# A Minibinder for the Tyr69 Helix of a Flavodoxin Family Protein

## The site around target Tyr69

The most distinctive residue of this site is the target's Tyr69, an exposed aromatic ring on a helix that also presents Met68. Charge surrounds this greasy pair: Asp66, Glu72, Lys73 and Lys76 nearby, with Lys3, Asp33 and Glu35 on neighboring strands and Asp41, Phe42, Arg60, His64 and Asp65 in loops. The target is a bacterial flavodoxin family protein, from a family best known for binding a flavin cofactor.

Target sequence: MTKVLILNGSARKGGNTDTLIESFMHGAAKNCDVESLRVSDFNVRPCKGCNACKASDTGRCVVHDDMMYFWEKLSKTDVLIIASPVYFYGISATLKAIVDRLHAPARSELPLKKLGLLLVAASSDPTVFDPIKLQYEKILSYFKLQNAGIVCVGGVEKPGDAQGSPLLAEAEKMGGLIE

The binder is a 94-residue helical minibinder. Its helices 1 and 4 supply most of the contacts, and the loop after helix 1 adds a few more.

Starting binder: NRYELKYAVAYYLFRILMRVDDSDVDEKKRIADRFEERLDRLLGDEADSEDLIRIGELLDEARDTDDVHKKERLFYMAFRIVREMLEEAEAANQ

Nothing here was measured in a lab: the structures are predicted, and each effect is called from how a structure prediction model rates the interface.

## Helix 1 and helix 4 against Met68, Tyr69 and the acids

The opening candidate changes tyrosine 11 to lysine, arginine 73 to lysine and arginine 83 to valine. In the starting design, binder Tyr11 hydrogen-bonds to target Arg60 and Glu72 and rests against Met68. Arg73 forms a salt bridge with Asp41 and lies along Phe42 and Tyr69, while Arg83 pairs with Asp66 and contacts His64 and Asp65. Computed binding goes down sharply, so the starting design remains the running best. Lys11 keeps only Met68, Lys73 keeps only Asp41, and Val83 loses its target contacts. A likely contributor is valine's lack of charge beside acidic Asp66, though the three changes cannot be separated.

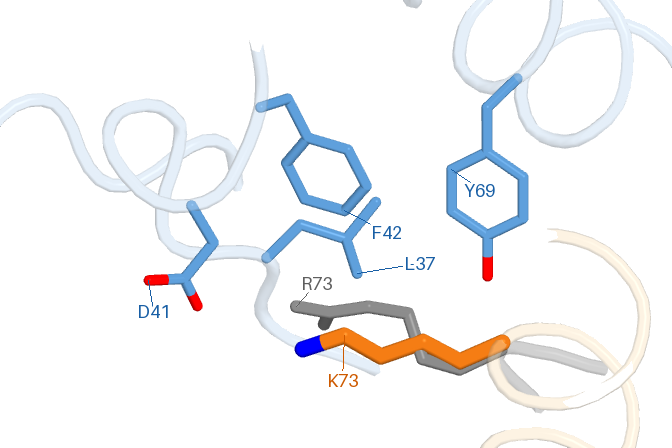
Close-up of arginine 73 to lysine, old side chain gray and new one orange, with target Leu37, Asp41, Phe42 and Tyr69 in blue. Throughout, dashed lines are the polar contacts of just the one model drawn; the text counts only contacts that most of the models share.

The next candidate changes glutamate 4 to aspartate, tyrosine 76 to valine and glutamate 87 to arginine. Binder Glu4 and Glu87 each graze target His64. Tyr76, on helix 4, does more: it hydrogen-bonds to Asp66 and lies against Asp66, Met68 and Tyr69. The set is predicted to be very harmful, and the running best stands. The model no longer places this binder with confidence, so there are no new contacts to read. Valine has neither ring nor hydroxyl, which probably matters at position 76, but the other two changes may share the blame.

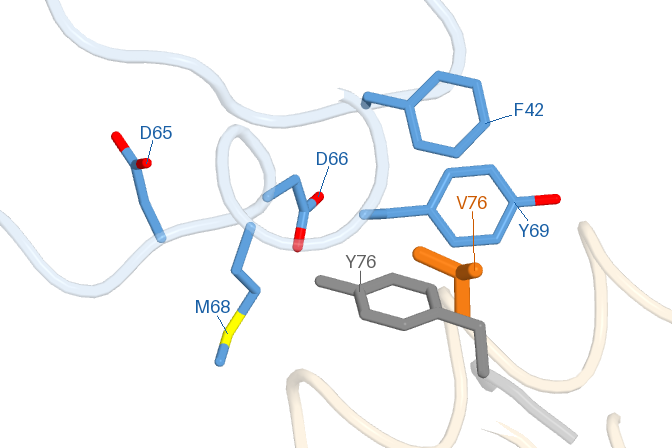
Close-up of tyrosine 76 to valine, with target Phe42, Asp65, Asp66, Met68 and Tyr69.

Another candidate changes tyrosine 11 to aspartate and arginine 83 to lysine. The old residues are again Tyr11, bonded to target Arg60 and Glu72 and touching Met68, and Arg83, held by Asp65 and Asp66. Computed binding falls a long way, and neither change is kept. Asp11 has no lasting contact with the target, and Lys83 only brushes His64. Lysine keeps the positive charge of arginine but has fewer groups for hydrogen bonding, which may be why the hold on the two aspartates is lost.

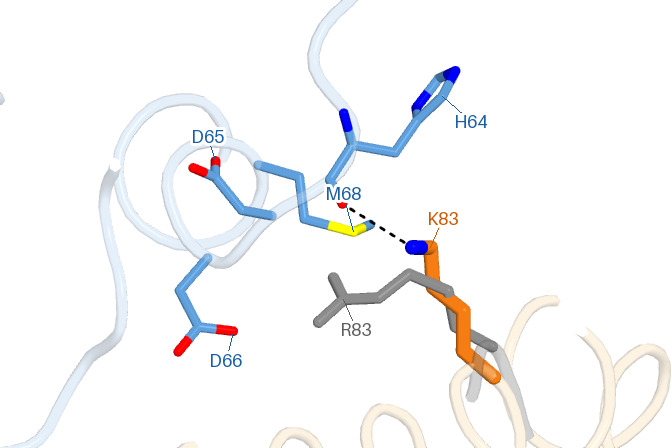
Close-up of arginine 83 to lysine, with target His64, Asp65, Asp66 and Met68.

## The His64 edge and the binder's outer surface

This candidate changes arginine 41 to glutamate, glutamate 50 to aspartate and glutamate 87 to aspartate. Binder residues 41 and 50, on helices 2 and 3, do not contact the target, and Glu87 touches His64 only lightly. Computed binding goes up, and all three changes carry forward in a new running best. At the altered positions nothing new appears: Asp87 still meets His64 lightly, and the other two remain clear of the target. Elsewhere, binder Phe14 now also lies against target Glu72. The contacts offer no firm explanation, and the gain belongs to the trio as a whole.

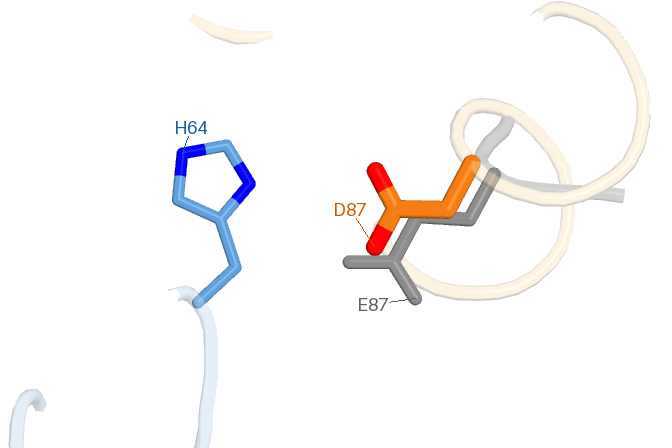
Close-up of glutamate 87 to aspartate, with target His64.

## Helix 1 aromatics, Glu72 and His69

Here tyrosine 7 becomes threonine and glutamate 72 becomes isoleucine. Binder Tyr7 rests on target His64 and Met68. Binder Glu72 forms salt bridges with Lys73 and Lys76, although it also sits near the target's Glu35, a like charge. The pair is predicted to be very harmful and is dropped. Confidence in the binder's placement disappears, leaving no trustworthy contacts. Isoleucine cannot pair with the two lysines, a plausible part of the loss, but the threonine could be equally to blame.

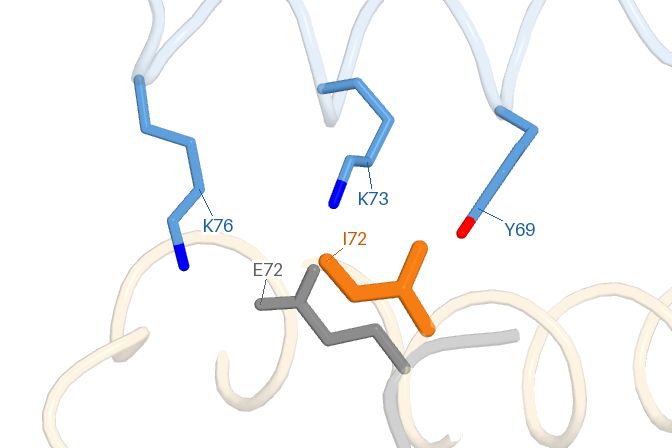
Close-up of glutamate 72 to isoleucine, the variant laid onto the earlier design's pose, with target Tyr69, Lys73 and Lys76.

The following candidate changes tyrosine 7 to leucine, phenylalanine 14 to leucine and histidine 69 to tyrosine. Before the change, binder Tyr7 covers target His64 and Met68, Phe14 covers Tyr69 and Glu72, and His69 hydrogen-bonds to Asp33 while resting on Glu35. Computed binding drops steeply, so the running best is unchanged. Both leucines lose their target contacts, and Tyr69 of the binder keeps Glu35 but not the hydrogen bond to Asp33. Leucine's smaller, non-aromatic side chain may be a poor substitute on helix 1, though the histidine change is mixed in.

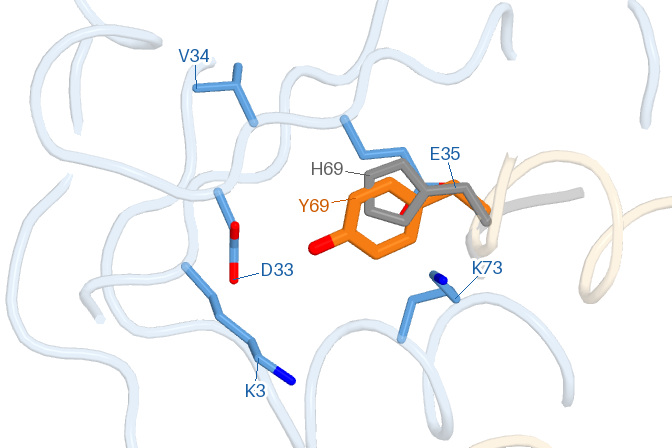
Close-up of histidine 69 to tyrosine, with target Lys3, Asp33, Val34, Glu35 and Lys73.

## Helix 1 away from the target

A single change, isoleucine 16 to alanine, defines this candidate. Ile16 lies on helix 1 but has no target contact. Computed binding goes up, and alanine 16 joins the running best. Ala16 does not reach the target either. Around it, binder Tyr76 gains target Phe42, while Tyr11 loses its hydrogen bond to Arg60 and Arg15 no longer lies along Glu72, though it keeps its salt bridge there. Because the change stands alone, the predicted gain is its own, but these mixed shifts do not explain it.

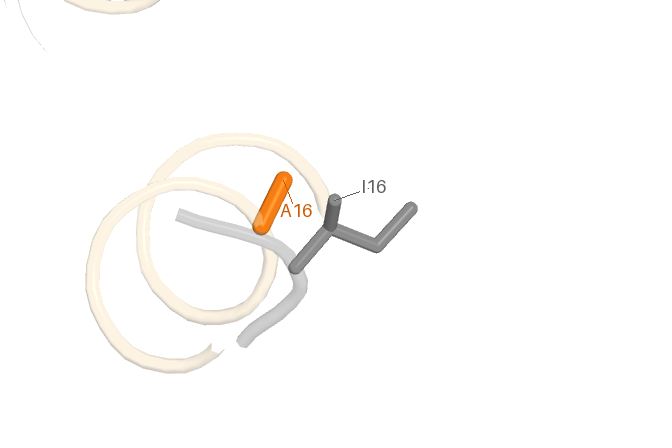
Close-up of isoleucine 16 to alanine, where no target residue is close enough to be drawn.

Next come leucine 17 to phenylalanine, arginine 54 to glutamate and aspartate 87 to glutamate, the last restoring the starting residue. In the current running best, none of the three has a lasting target contact. Together they are predicted to be harmless, leaving computed binding about where it was, and they are not adopted. Phe17 and Glu54 stay clear of the target, while Glu87 lightly touches His64. Binder Tyr76 gives up Phe42 again. That the score barely moves fits positions with so little to do at the interface.

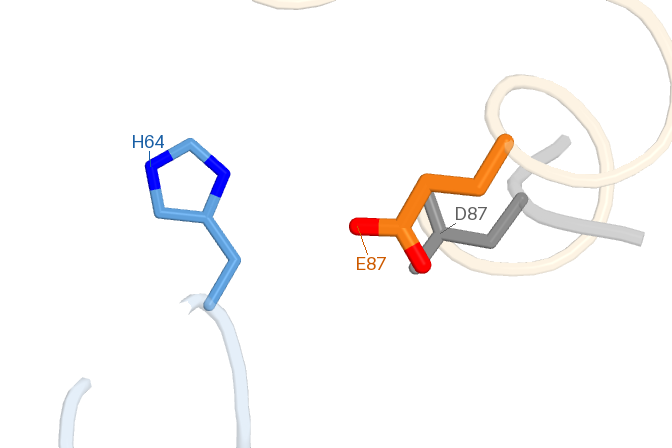
Close-up of aspartate 87 to glutamate, with target His64.

## Helix 2 beside target Lys76

This candidate makes one change, lysine 28 to glutamate. Binder Lys28, on helix 2, sits near target Lys76, where two positive charges would be expected to repel. Computed binding goes down, and lysine 28 stays. Glu28 finds no lasting partner on the target. Some contacts return, including Tyr11 to Arg60, but Phe14 loses Tyr69 and Met18 loses its side-chain contacts with Glu72 and Lys73. Simple charge reasoning would have favored glutamate, so the contacts leave this result only partly explained.

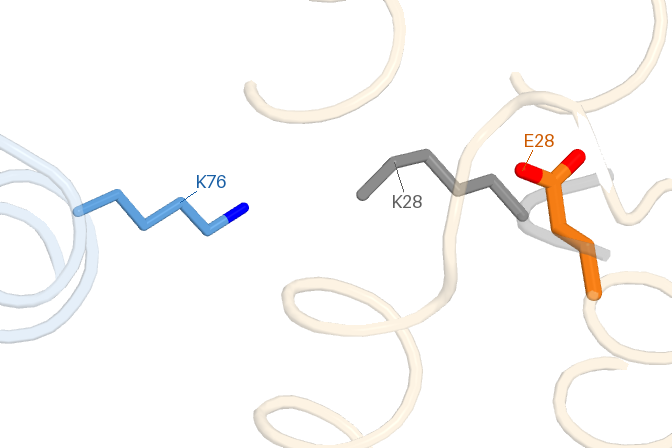
Close-up of lysine 28 to glutamate, with target Lys76.

## Helix 4: Arg73, Tyr76 and Phe79

In this candidate, lysine 71 becomes leucine and methionine 77 becomes arginine. Both are on helix 4, and neither contacts the target. Computed binding goes up, and both changes are carried into a new running best. Leu71 and Arg77 still make no contact, but their neighbors shift. Binder His69 gains a hydrogen bond to target Lys73, and Arg73 trades Asp41, Phe42 and Tyr69 for a salt bridge with Glu35 and contact with Leu37. The benefit is probably indirect, and it cannot be divided between the two.

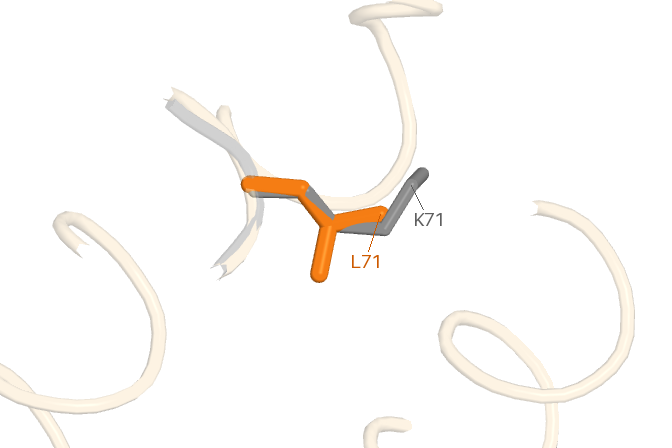
Close-up of lysine 71 to leucine, where no target residue is close enough to be drawn.

Now tyrosine 76 changes to methionine and phenylalanine 79 to leucine. Binder Tyr76 touches target Phe42, Asp66, Met68 and Tyr69 and hydrogen-bonds to Asp66, while Phe79 lies on Met68. The pair is predicted to be very harmful and is rejected. Met76 retains Asp66 and Tyr69 without the hydrogen bond, Leu79 loses Met68, and nearby Arg83 lets go of Asp65 and Asp66. Both replacements remain greasy but give up an aromatic ring, which may be what this patch misses.

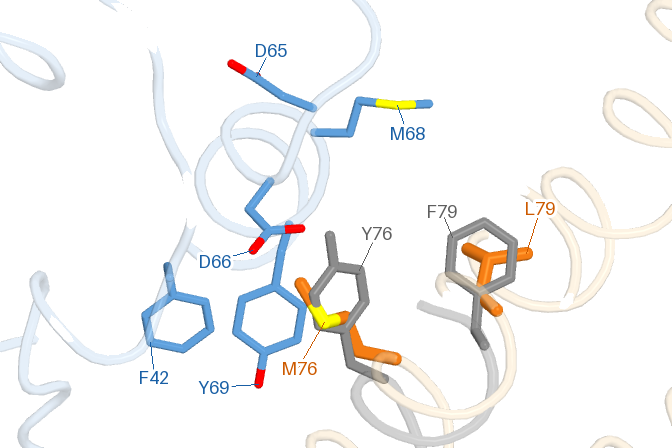
Close-up of tyrosine 76 to methionine and phenylalanine 79 to leucine, with target Phe42, Asp65, Asp66, Met68 and Tyr69.

## Phe14, His69 and Arg80

Three contact residues change together here: phenylalanine 14 to isoleucine, histidine 69 to glutamine and arginine 80 to leucine. Binder Phe14 covers target Met68, Tyr69 and Glu72. His69 hydrogen-bonds to Asp33, Glu35 and Lys73, and Arg80 pairs with Asp66 and hydrogen-bonds to the backbone of Asp41. Computed binding collapses, and the running best holds. The model loses confidence in where the binder sits. Leucine cannot replace arginine's charge beside Asp66, one likely factor among three.

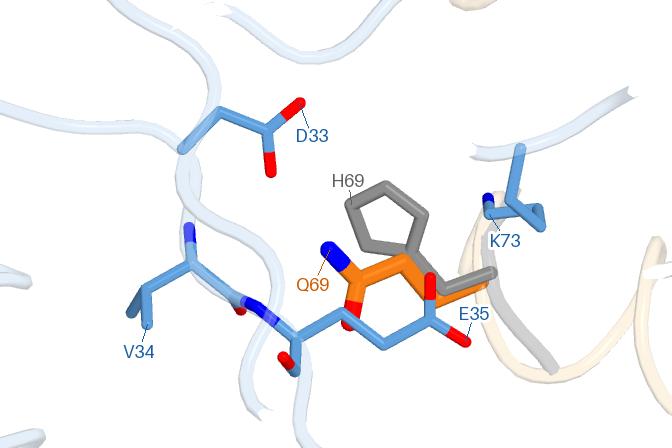
Close-up of histidine 69 to glutamine, the variant laid onto the earlier design's pose, with target Asp33, Val34, Glu35 and Lys73.

## Helix 3, outside the interface

The next change is glycine 56 to glutamate, made alone. Gly56 is on helix 3 and does not contact the target. It is predicted to be harmless, with computed binding essentially level, and glycine is retained. Glu56 makes no target contact either, which probably explains the small effect.

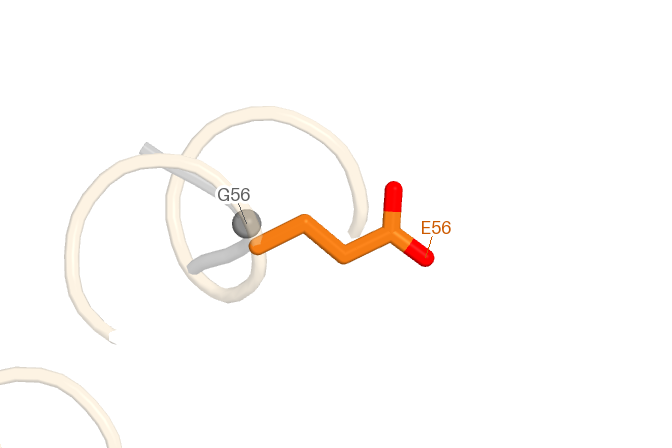
Close-up of glycine 56 to glutamate, where no target residue is close enough to be drawn.

## Phe14 and Phe79 over Met68

This candidate changes phenylalanine 14 to isoleucine and phenylalanine 79 to alanine. Both binder rings lie against target Met68, and Phe14 also reaches Tyr69 and Glu72. Computed binding goes down heavily, so both phenylalanines stay. Neither replacement keeps a lasting target contact, and binder Arg83 loses its hold on Asp65. The likely reason is lost bulk and aromatic surface over Met68, though the two positions are not tested apart.

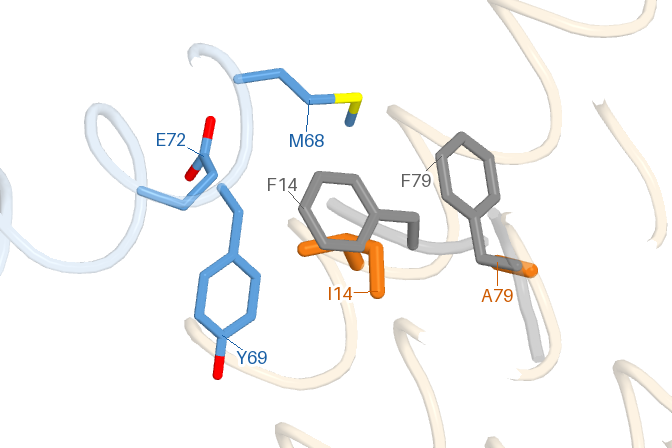
Close-up of phenylalanine 14 to isoleucine and phenylalanine 79 to alanine, with target Met68, Tyr69 and Glu72.

## The loop beside Lys3 and Lys76

Here aspartate 22 changes to arginine, with nothing else altered. Binder Asp22, in the loop after helix 1, forms salt bridges with target Lys3 and Lys76, despite sitting near Asp33. Computed binding goes down, and aspartate is kept. Arg22 pairs with Asp33 and lies against Lys3, but now sits close to Lys73, and His69 loses its hydrogen bond to that lysine. Placing positive charge among lysines probably costs more than the new salt bridge returns.

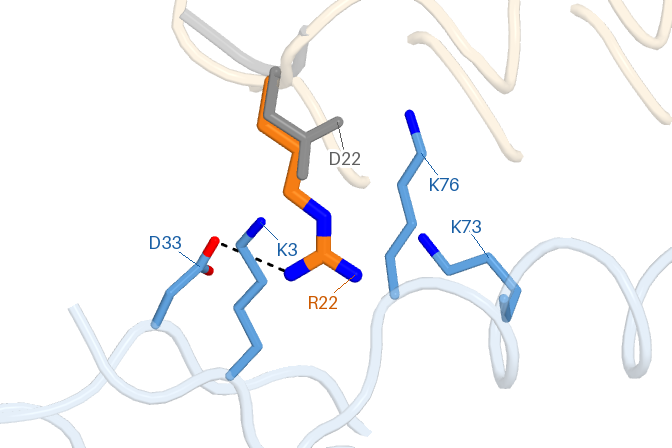
Close-up of aspartate 22 to arginine, with target Lys3, Asp33, Lys73 and Lys76.

## The final design and what this target wants

The overall best is the design carrying arginine 41 to glutamate, glutamate 50 to aspartate, glutamate 87 to aspartate, isoleucine 16 to alanine, lysine 71 to leucine and methionine 77 to arginine. Its computed binding is far better than the starting design's, and its interface is predicted with confidence.

Final binder: NRYELKYAVAYYLFRALMRVDDSDVDEKKRIADRFEERLDELLGDEADSDDLIRIGELLDEARDTDDVHKLERLFYRAFRIVREMLDEAEAANQ

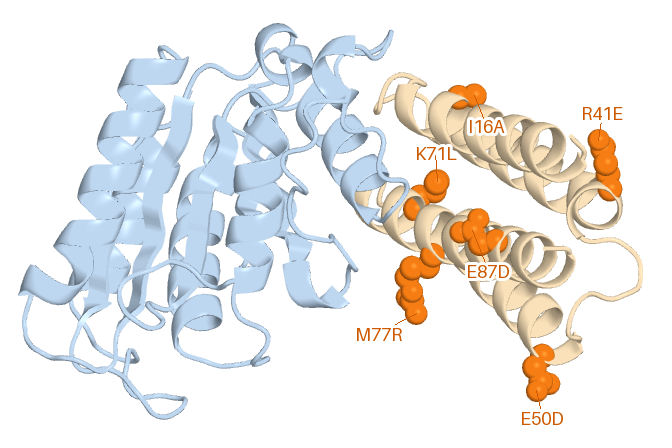
The whole final complex, target pale blue and binder pale orange, with the side chains that differ from the start as orange spheres.

The predictions favor aromatic side chains over target Met68 and Tyr69: binder Tyr7, Phe14, Tyr76 and Phe79. Every smaller or non-aromatic replacement tried there came in a losing set, though never alone. Tyr11 also looks worth keeping, with the same caution.

Around that core, the predictions favor matched charge. Arg80 and Arg83 suit the acidic stretch at Asp65 and Asp66, and at 83 even lysine appeared in a losing pair. Glu72 and Asp22 suit the target's lysines; only Asp22 was tested by itself. His69 serves Asp33, Glu35 and Lys73, and neither tyrosine nor glutamine appeared in a winning set. Lys28 is best left positive, even though its neighbor is a lysine.

What to avoid, on these predictions, is trimming the aromatic rings, removing charge opposite Asp66, or putting positive charge at position 22. Every predicted gain came from positions with little or no target contact, so such sites merit exploration while the contact residues stay put. Why they help remains largely unexplained.